An arginine set directly beside an aspartate, on a helix near the C-terminus, marks the binding site on the MPN domain of UPF0758 protein CT0611 from Chlorobaculum tepidum. The binder is an antibody Fv. Every structure and binding outcome described here is predicted by computation rather than measured.

Target sequence: KVKGARDVFEYMKGRIPDETKEHLFVLFLSTKNQILRHETITIGTLTASLIHPREIFKAAIRESAHSIILVHNHPSGDVQPSNADKQVTSILKKAGDLLQIELLDHVIVGNNDWFSFRDHALL

Starting design: VH: QVQLVQSGAEVKKPGASVKVSCKASGYTFDNYASHWVRQAPGQGLEWMGRINLSSGIAKYAPRLQDRVTMTRDTSTSTVYMELSSLRSEDTAVYYCARSGSGSPLAYWGQGTTVTVSS VL: DVVMTQSPLSLPVTLGQPASISCKSSQSFLEGYFDNYVHWFQQRPGQSPRRLIYKVSNRDSGVPDRFSGSGSGTDFTLKISRVEAEDVGVYYCMQTASPPYTFGQGTRLEIK

Predicted structure:
Amino acid sequence: KVKGARDVFEYMKGRIPDETKEHLFVLFLSTKNQILRHETITIGTLTASLIHPREIFKAAIRESAHSIILVHNHPSGDVQPSNADKQVTSILKKAGDLLQIELLDHVIVGNNDWFSFRDHALL
Amino acid sequence: QVQLVQSGAEVKKPGASVKVSCKASGYTFDNYASHWVRQAPGQGLEWMGRINLSSGIAKYAPRLQDRVTMTRDTSTSTVYMELSSLRSEDTAVYYCARSGSGSPLAYWGQGTTVTVSS
Amino acid sequence: DVVMTQSPLSLPVTLGQPASISCKSSQSFLEGYFDNYVHWFQQRPGQSPRRLIYKVSNRDSGVPDRFSGSGSGTDFTLKISRVEAEDVGVYYCMQTASPPYTFGQGTRLEIK
């Protein structure tokens, strides 16, 4: 069960194949906030043009997810969001609201810390 | 050093509007949200709403949503709260506050007293 | 709206003694992603509020370690292990799990 961004950070430990590259993941969650599974969306520098809401939410529907969480790492270890990070979050938030599969958070993970969009009221 | 400096005290008549400013310094302005909280004399704290400083999208407390508007100007790092159709019960100290690591309302402005009297 | 109910509302304490403030929410947060989104603020006379504790138990930088928070579900507690003169003021809990965000009524701490 996921109760906040710290749990997301802990879940991702050891699950990023190559920490020298930026990875974006989506976590699919049950009605009880249990992680059903995660899926890699992109590898490499994140841009909004690489994000296809249709594919993400098709996967979410296939998994019968109640909600989703976005996670990505910054290889530098700096967890502050880029403009691309904010743009991607806005796009997927809007799509999730329409489909009633809520984007609960976007968590940027670093070496020993994280940035939560929800914690900073950016969601 | 994160600083939130608010505009000065205001005296208004019922029916008027007030616009309070909150100028931020010492951080990347649009990585955060800004909140407004008010406190009537001798009373507790009331959350009025928040604005996402990146998108400009605000969310307001339902009790106030018909009268409150929050905006920001990224070029001056300033957040604004405007309250219209003022009533005597709107007399309060108005605080801006910013989110921080781990949670909202980490940093607070000095407060702006708004007095509504006939 | 989630109602946050504090007790006691008035708390006279002898200097050097412990103090405890309870905050109870009208809804449990155990089932949500946001079950730890309860925070504590201190407002000294004539000053702006200051955050002491965020997410139940995390002490802010510069807050003395005599302050601690705990709780889950509907029941949350702020404790001061040894009250000092500068602790006089009003203490508020707040939830940010469900908009509109709401504060407790406040607990006035005084030295008797």
């Amino acid at each position: 069960k996921v109760k906040g961004a710290r749990d997301v950070f802990e879940y991702m430990k050891g699950r990023i194949p190559d920490e020298t590259k930026e990875h974006l993941f989506v976590l699919f969650l049950s009605t009880k906030n249990q992680i059903l599974r995660h899926e890699t969306i992109t590898i490499g520098t994140l841009t909004a043009s690489l994000i296809h809401p249709r594919e993400i939410f098709k996967a979410a529907i296939r998994e019968s997810a109640h909600s989703i969480i976005l996670v990505h790492n910054h290889p530098s270890g700096d967890v502050q969001p880029s403009n691309a990070d904010k743009q991607v979050t806005s796009i997927l938030k809007k799509a999730g609201d329409l489909l009633q599969i809520e984007l609960l958070d976007h968590v940027i993970v670093g070496n020993n810390d994280w940035f939560s969009f929800r914690d900073h009221a950016l969601l | 050093q994160v600083q939130l400096v608010q505009s000065g005290a205001e005296v208004k008549k019922p029916g008027a509007s007030v616009k309070v400013s909150c100028k931020a310094s010492g951080y990347t302005f649009d990585n955060y949200a800004s909140h407004w909280v008010r406190q009537a004399p001798g009373q507790g704290l009331e959350w009025m709403g928040r604005i996402n400083l990146s998108s400009g999208i605000a969310k307001y407390a339902p009790r106030l949503q018909d009268r409150v508007t929050m905006t920001r100007d990224t070029s001056t790092s300033t957040v604004y709260m405007e309250l219209s159709s003022l009533r005597s019960e709107d007399t309060a100290v108005y605080y801006c506050a910013r989110s921080g690591s781990g949670s909202p309302l980490a940093y607070w402005g000095q407060g702006t007293t708004v007095t509504v009297s006939s | 709206d989630v109602v946050m109910t504090q007790s006691p509302l008035s708390l006279p304490v002898t200097l050097g003694q412990p103090a405890s403030i309870s905050c109870k929410s009208s809804q449990s947060f155990l089932e949500g992603y946001f079950d730890n989104y309860v925070h504590w603020f201190q407002q000294r006379p004539g000053q702006s509020p200051r955050r002491l504790i965020y997410k139940v138990s995390n002490r802010d930088s510069g807050v003395p370690d005599r302050f601690s928070g705990s709780g889950s579900g509907t029941d949350f507690t702020l404790k001061i292990s040894r009250v000092e003169a500068e602790d006089v003021g009003v203490y508020y809990c707040m939830q940010t799990a469900s908009p509109p965000y709401t504060f407790g009524q406040g607990t006035r701490l005084e030295i008797k």

Residues are numbered sequentially along each chain, not by an antibody scheme. Each step makes replacements in the reference, the best design so far, and is judged against it.

## Step 1: CDR-H1 and CDR-H3

Heavy-chain N31→Y and G102→Y leave computed binding about level, so the starting design remains the reference. Y31 trades hydrogen bonds to target Q80 and K86 for broader packing, while Y102 reaches target D113 and W114. Gains and losses may cancel.

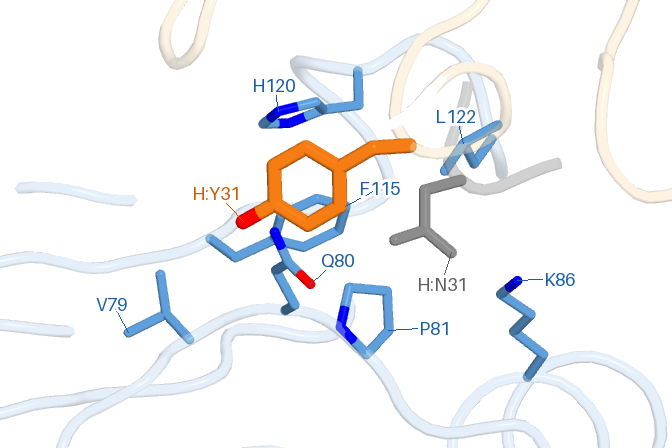
Heavy-chain N31→Y, old side chain gray and new orange, with target Q80, P81, K86 and F115 in blue. The close-ups each come from a single predicted structure, whose polar contacts are dashed; the text counts only contacts that most of the models share.

## Step 2: CDR-H3 and CDR-L1

Heavy-chain A106→G with light-chain Y37→D comes out ahead in the prediction, and both are kept. Position 106 has no stable target contact either way. Position 37 loses its hydrogen bond to target D119 and puts a negative charge beside that aspartate. These contacts do not explain the gain.

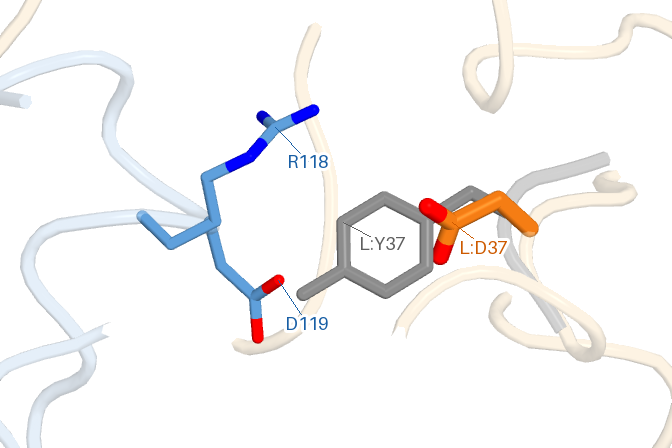
Light-chain Y37→D beside target R118 and D119.

## Step 3: CDR-L1

Light-chain L30→V is computed to be slightly unfavorable and is dropped. The backbone hydrogen bond from this position to target K1 disappears, perhaps because the β-branched valine alters the local shape of the loop.

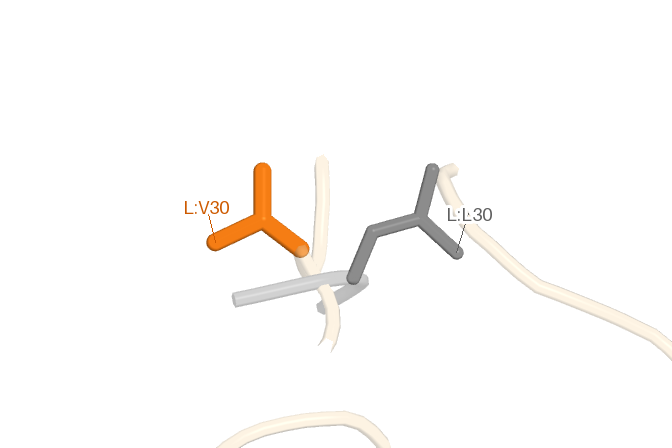
Light-chain L30→V, with no target residue near enough to draw.

## Step 4: CDR-L1

With light-chain F34→G, computed binding goes up, giving a new reference. The phenylalanine lies against target R118, whereas the glycine forms a main-chain hydrogen bond with target K3, and light-chain Y33 takes over the R118 contact. Removing the ring probably lets the loop settle against the target's N-terminal segment.

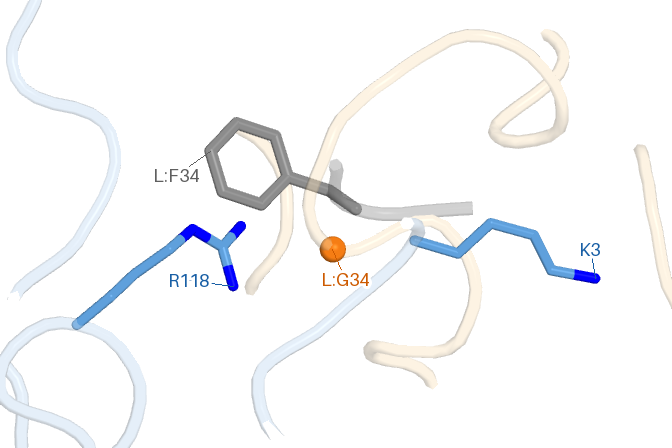
Light-chain F34→G with target K3 and R118.

## Step 5: CDR-H2 and CDR-H3

Heavy-chain K59→Y and S99→R come out far behind in the prediction and are discarded. In the reference, K59 only grazes target L123, while S99 sits against target H120 and hydrogen-bonds to it. Arginine may be too large there, but the new complex cannot be placed reliably, and neither replacement is tested alone.

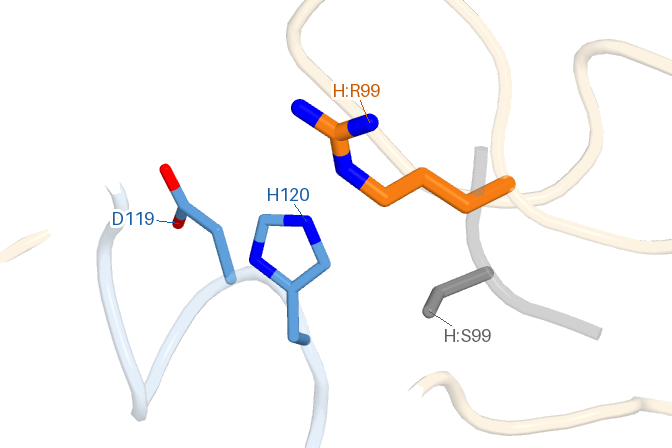
Heavy-chain S99→R near target D119 and H120.

## Step 6: CDR-L1

Computed binding goes down sharply with light-chain Y33→D, which is rejected. The tyrosine nestles among target V2, K3, G4, I69, L104 and R118, hydrogen-bonding to D105 and the A5 backbone. Aspartate merely brushes K3, and the binder shifts. It presumably cannot fill this pocket, and its charge would suit D105 poorly.

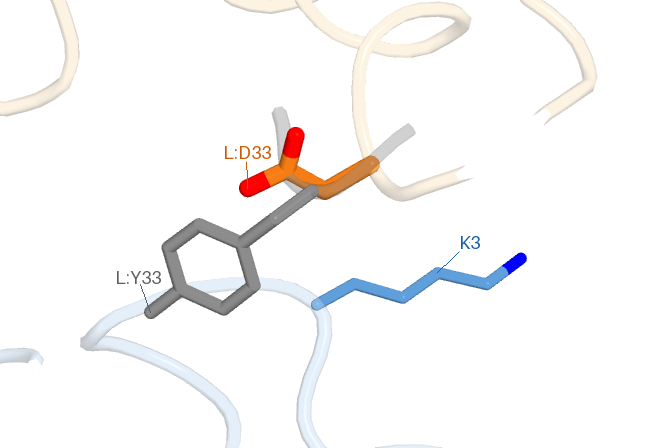
Light-chain Y33→D near target K3, with the old binder overlaid on the new pose.

## Step 7: CDR-H3 and CDR-L3

Heavy-chain G102→H plus light-chain T96→A is computed to be favorable and becomes the reference. Where glycine offers almost no contact, histidine hydrogen-bonds to target D113 and the W114 backbone and rests against W114. Position 96 stays marginal to target R118. The polar ring is the likelier contributor, though the pair is not separated.

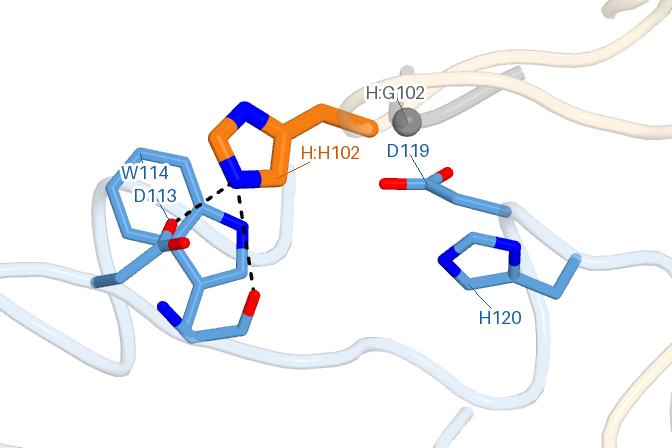
Heavy-chain G102→H with target D113, W114, D119 and H120.

## Step 8: CDR-H1 and CDR-H3

Heavy-chain Y32→K and H102→M are computed to be strongly unfavorable, and the reference stands. K32 still touches target H120 but loses Q80 and F115. M102 keeps the packing against target W114 without the histidine's hydrogen bonds. Flexible chains seem poor substitutes for these polar rings, although their separate costs are unknown.

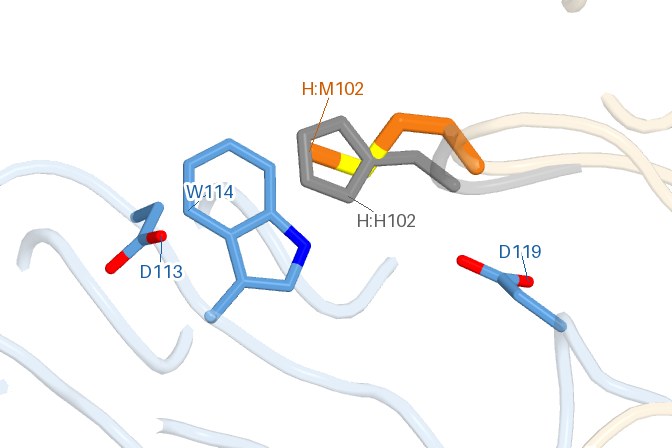
Heavy-chain H102→M beside target D113 and W114.

## Step 9: CDR-H1 and CDR-L1

Heavy-chain N31→K with light-chain N36→D falls far behind in the prediction and is set aside. K31 reaches target Q80 and F115 but gives up hydrogen bonds to K86 and the P81 backbone. Position 36 hardly engages target K3 in either form. Repulsion between the new lysine and target K86 may contribute.

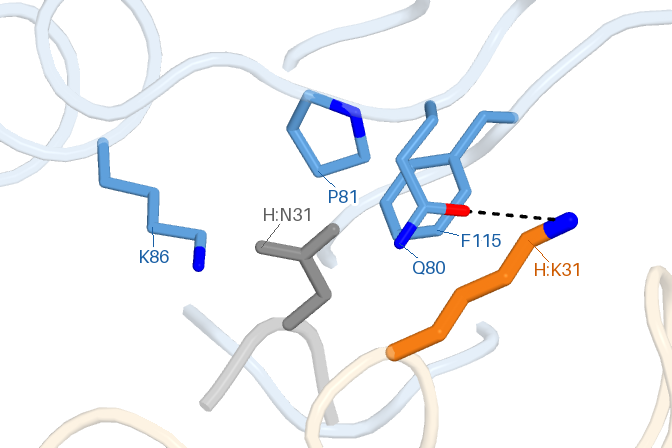
Heavy-chain N31→K among target Q80, P81, K86 and F115.

## Step 10: CDR-H2 and CDR-H3

After heavy-chain S55→I and P104→T, computed binding goes up, and both are carried forward. Position 55 still makes no lasting target contact, and position 104 still only skims target D119. The contacts offer no explanation, though losing proline could change how the loop bends.

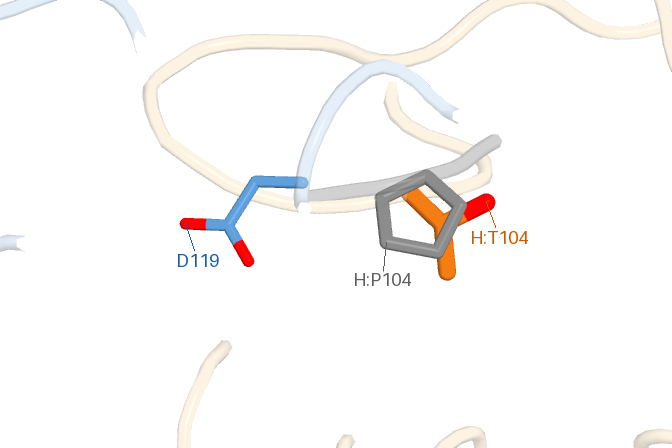
Heavy-chain P104→T near target D119.

## Step 11: CDR-H3 and CDR-L3

Heavy-chain H102→G and light-chain A97→V come out behind in the prediction and are not kept. Glycine forfeits the hydrogen bond to target D113 and the packing against W114, while position 97 remains at the fringe of target R118. This supports a useful role for the histidine.

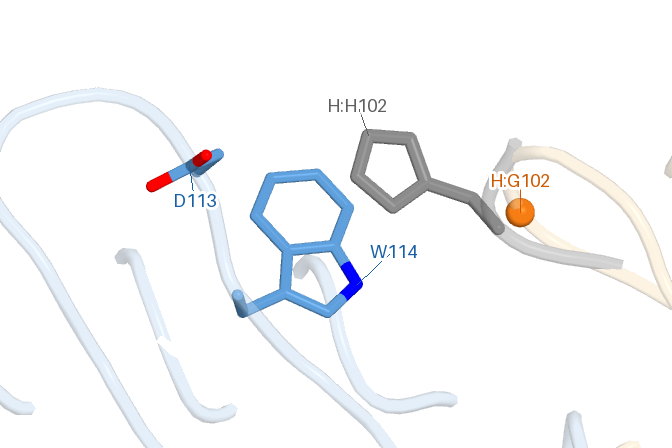
Heavy-chain H102→G with target D113 and W114.

## Step 12: CDR-H1 and CDR-H3

The pair heavy-chain N31→F and S103→G is computed to be unfavorable and is dropped. Phenylalanine covers target Q80, P81 and K86 but cannot supply the asparagine's hydrogen bonds, a plausible cost on so polar a patch. Position 103 keeps only a glancing contact with target D119.

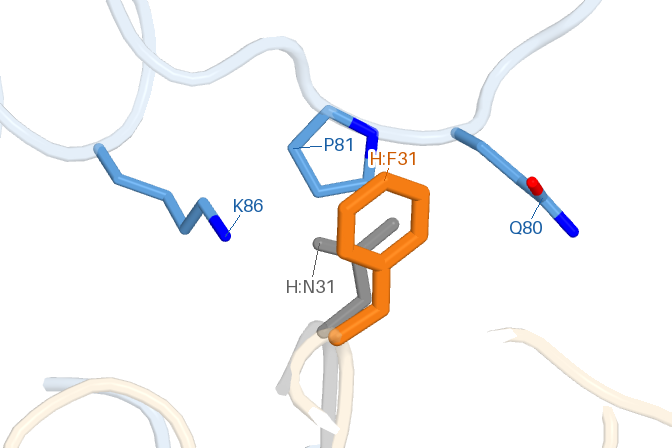
Heavy-chain N31→F against target Q80, P81 and K86.

## Step 13: CDR-L1 and CDR-L3

Light-chain G34→S and A97→V finish roughly even with the reference in the prediction and are not adopted. Serine preserves the main-chain bond to target K3 and also touches R118, while position 97 stays peripheral. A small, neutral side chain appears tolerable at 34.

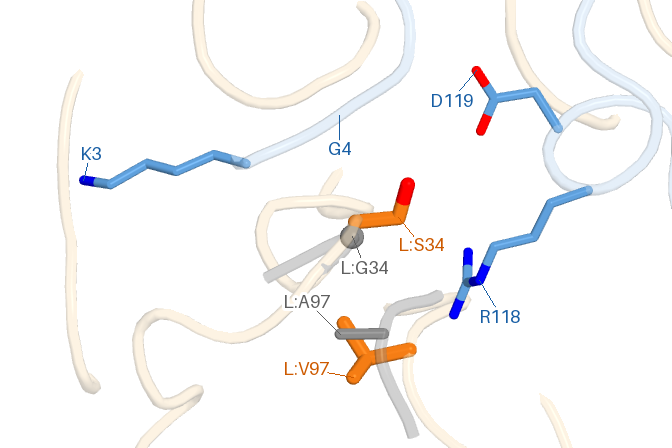
Light-chain G34→S and A97→V with target K3, G4, R118 and D119.

## Step 14: CDR-H3 and CDR-L2

Computed binding goes down with heavy-chain S103→T and light-chain K55→D, so neither is retained. Position 103 changes little, but position 55 loses its salt bridge to target D119. That attraction probably outweighs the lysine's closeness to the positive target R118.

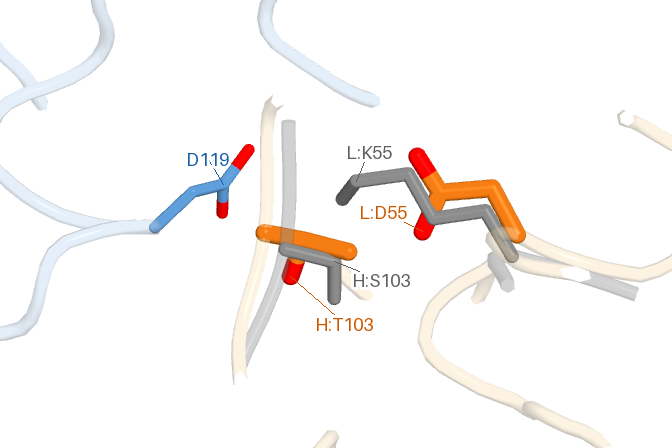
Light-chain K55→D and heavy-chain S103→T near target D119.

## Step 15: CDR-H2 and CDR-L1

Heavy-chain N52→I with light-chain D37→Y is computed to be about neutral, and the reference stays. I52 loses a hydrogen bond to the target L122 backbone. Y37 exchanges the aspartate's salt bridge with target R118, and its repulsion from D119, for packing against both and hydrogen bonds to D119. The two arrangements may be comparable.

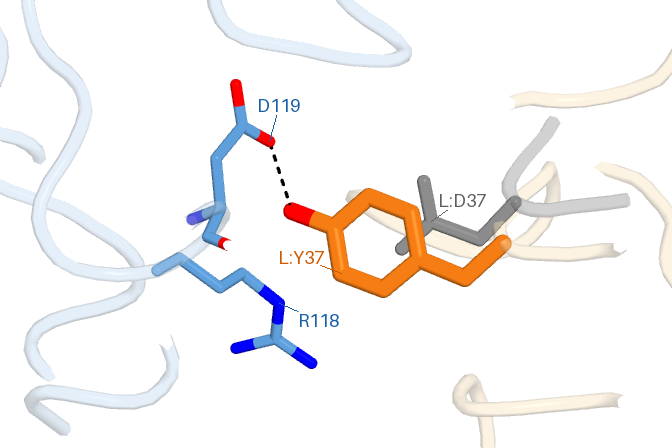
Light-chain D37→Y beside target R118 and D119.

## Step 16: CDR-H2

Heavy-chain N52→I alone leaves computed binding essentially unchanged and is not adopted. Isoleucine still lies against target L122, so the lost hydrogen bond seems dispensable, or is offset by a new one from heavy-chain R50 to the target A121 backbone. By implication, light-chain D37→Y is also near neutral in step 15.

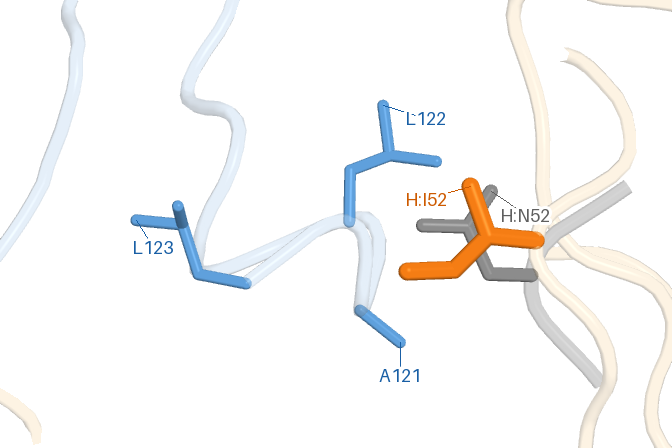
Heavy-chain N52→I with target A121, L122 and L123.

## Step 17: CDR-H2 and CDR-L1

Heavy-chain N52→R and light-chain G34→E trail the reference in the prediction and are discarded. R52 hydrogen-bonds to the backbone of target A121 and L123 instead of L122. E34 loses the main-chain bond to target K3 and brings negative charge near D105 and D119, making it the more plausible, though unisolated, cause.

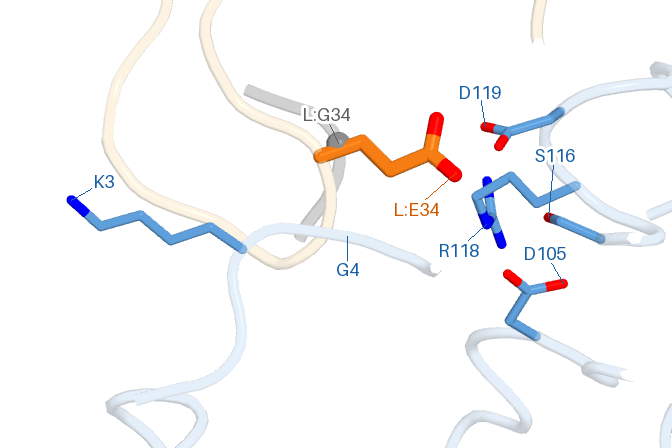
Light-chain G34→E among target K3, D105, R118 and D119.

## Step 18: CDR-L1 and CDR-L3

Computed binding holds steady with light-chain E31→D and A97→V, and the reference is unchanged. The shorter acid keeps the salt bridge to target K1, though the backbone hydrogen bond to target N33 goes. V97 scarcely meets target R118. Its presence in another neutral pair suggests that the loss in step 11 comes from removing the histidine.

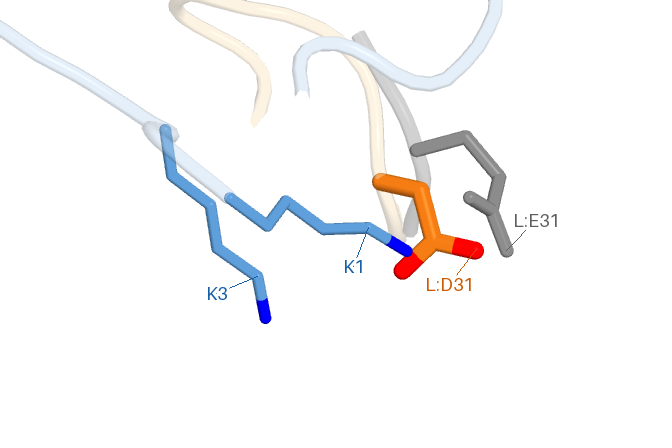
Light-chain E31→D with target K1 and K3.

## Step 19: CDR-H1 and CDR-L1

Heavy-chain N31→D plus light-chain D37→Y is computed to be unfavorable and is rejected. D31 gains a salt bridge to target K86 but loses the hydrogen bond to the P81 backbone, while Y37 repeats its contacts from step 15. Since tyrosine appears neutral there, the missing amide donor at 31 is the likelier cost.

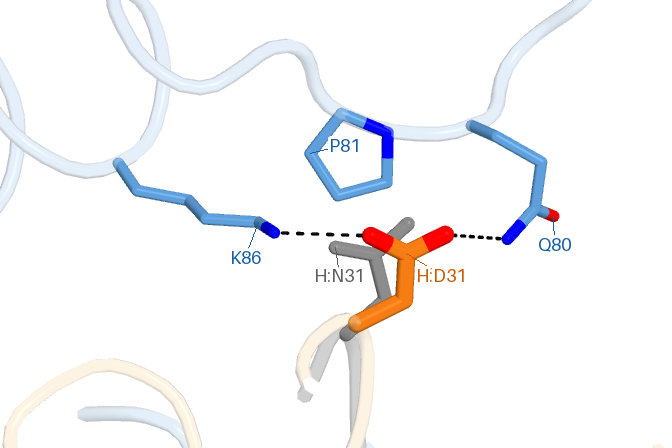
Heavy-chain N31→D with target Q80, P81 and K86.

## The final design

The best design is the reference from step 10, which comes out far ahead of the start in the prediction and has a confidently modelled interface. It carries heavy-chain S55→I, G102→H, P104→T and A106→G, with light-chain F34→G, Y37→D and T96→A.

Final sequence: VH: QVQLVQSGAEVKKPGASVKVSCKASGYTFDNYASHWVRQAPGQGLEWMGRINLSIGIAKYAPRLQDRVTMTRDTSTSTVYMELSSLRSEDTAVYYCARSGSHSTLGYWGQGTTVTVSS VL: DVVMTQSPLSLPVTLGQPASISCKSSQSFLEGYGDNDVHWFQQRPGQSPRRLIYKVSNRDSGVPDRFSGSGSGTDFTLKISRVEAEDVGVYYCMQAASPPYTFGQGTRLEIK

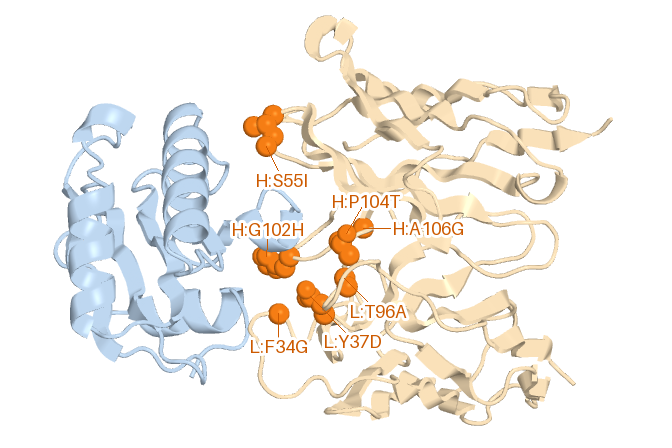
The final complex, with the target pale blue, the binder pale orange and side chains that differ from the start as orange spheres.

The predictions favor a tyrosine at light-chain 33, filling the pocket between the target's N-terminal segment and I69, L104 and D105. Next to it, light-chain 34 is best small and neutral, so that its backbone can pair with target K3. At the target's R118 and D119, they favor a lysine at light-chain 55 and accept either aspartate or tyrosine at light-chain 37.

On the heavy chain, where most evidence comes from paired replacements, the predictions favor side chains that both pack and hydrogen-bond: an amide at 31 for target Q80, P81 and K86, tyrosine at 32 for Q80, F115 and H120, a small polar residue at 99 for H120, and histidine at 102 for D113 and W114. Heavy-chain 52 can meet target L122 with either asparagine or isoleucine. The changes to avoid, by these predictions, are acids at light-chain 33, 34 or 55, a charge of either sign at heavy-chain 31, and a long basic side chain at heavy-chain 32 or 99.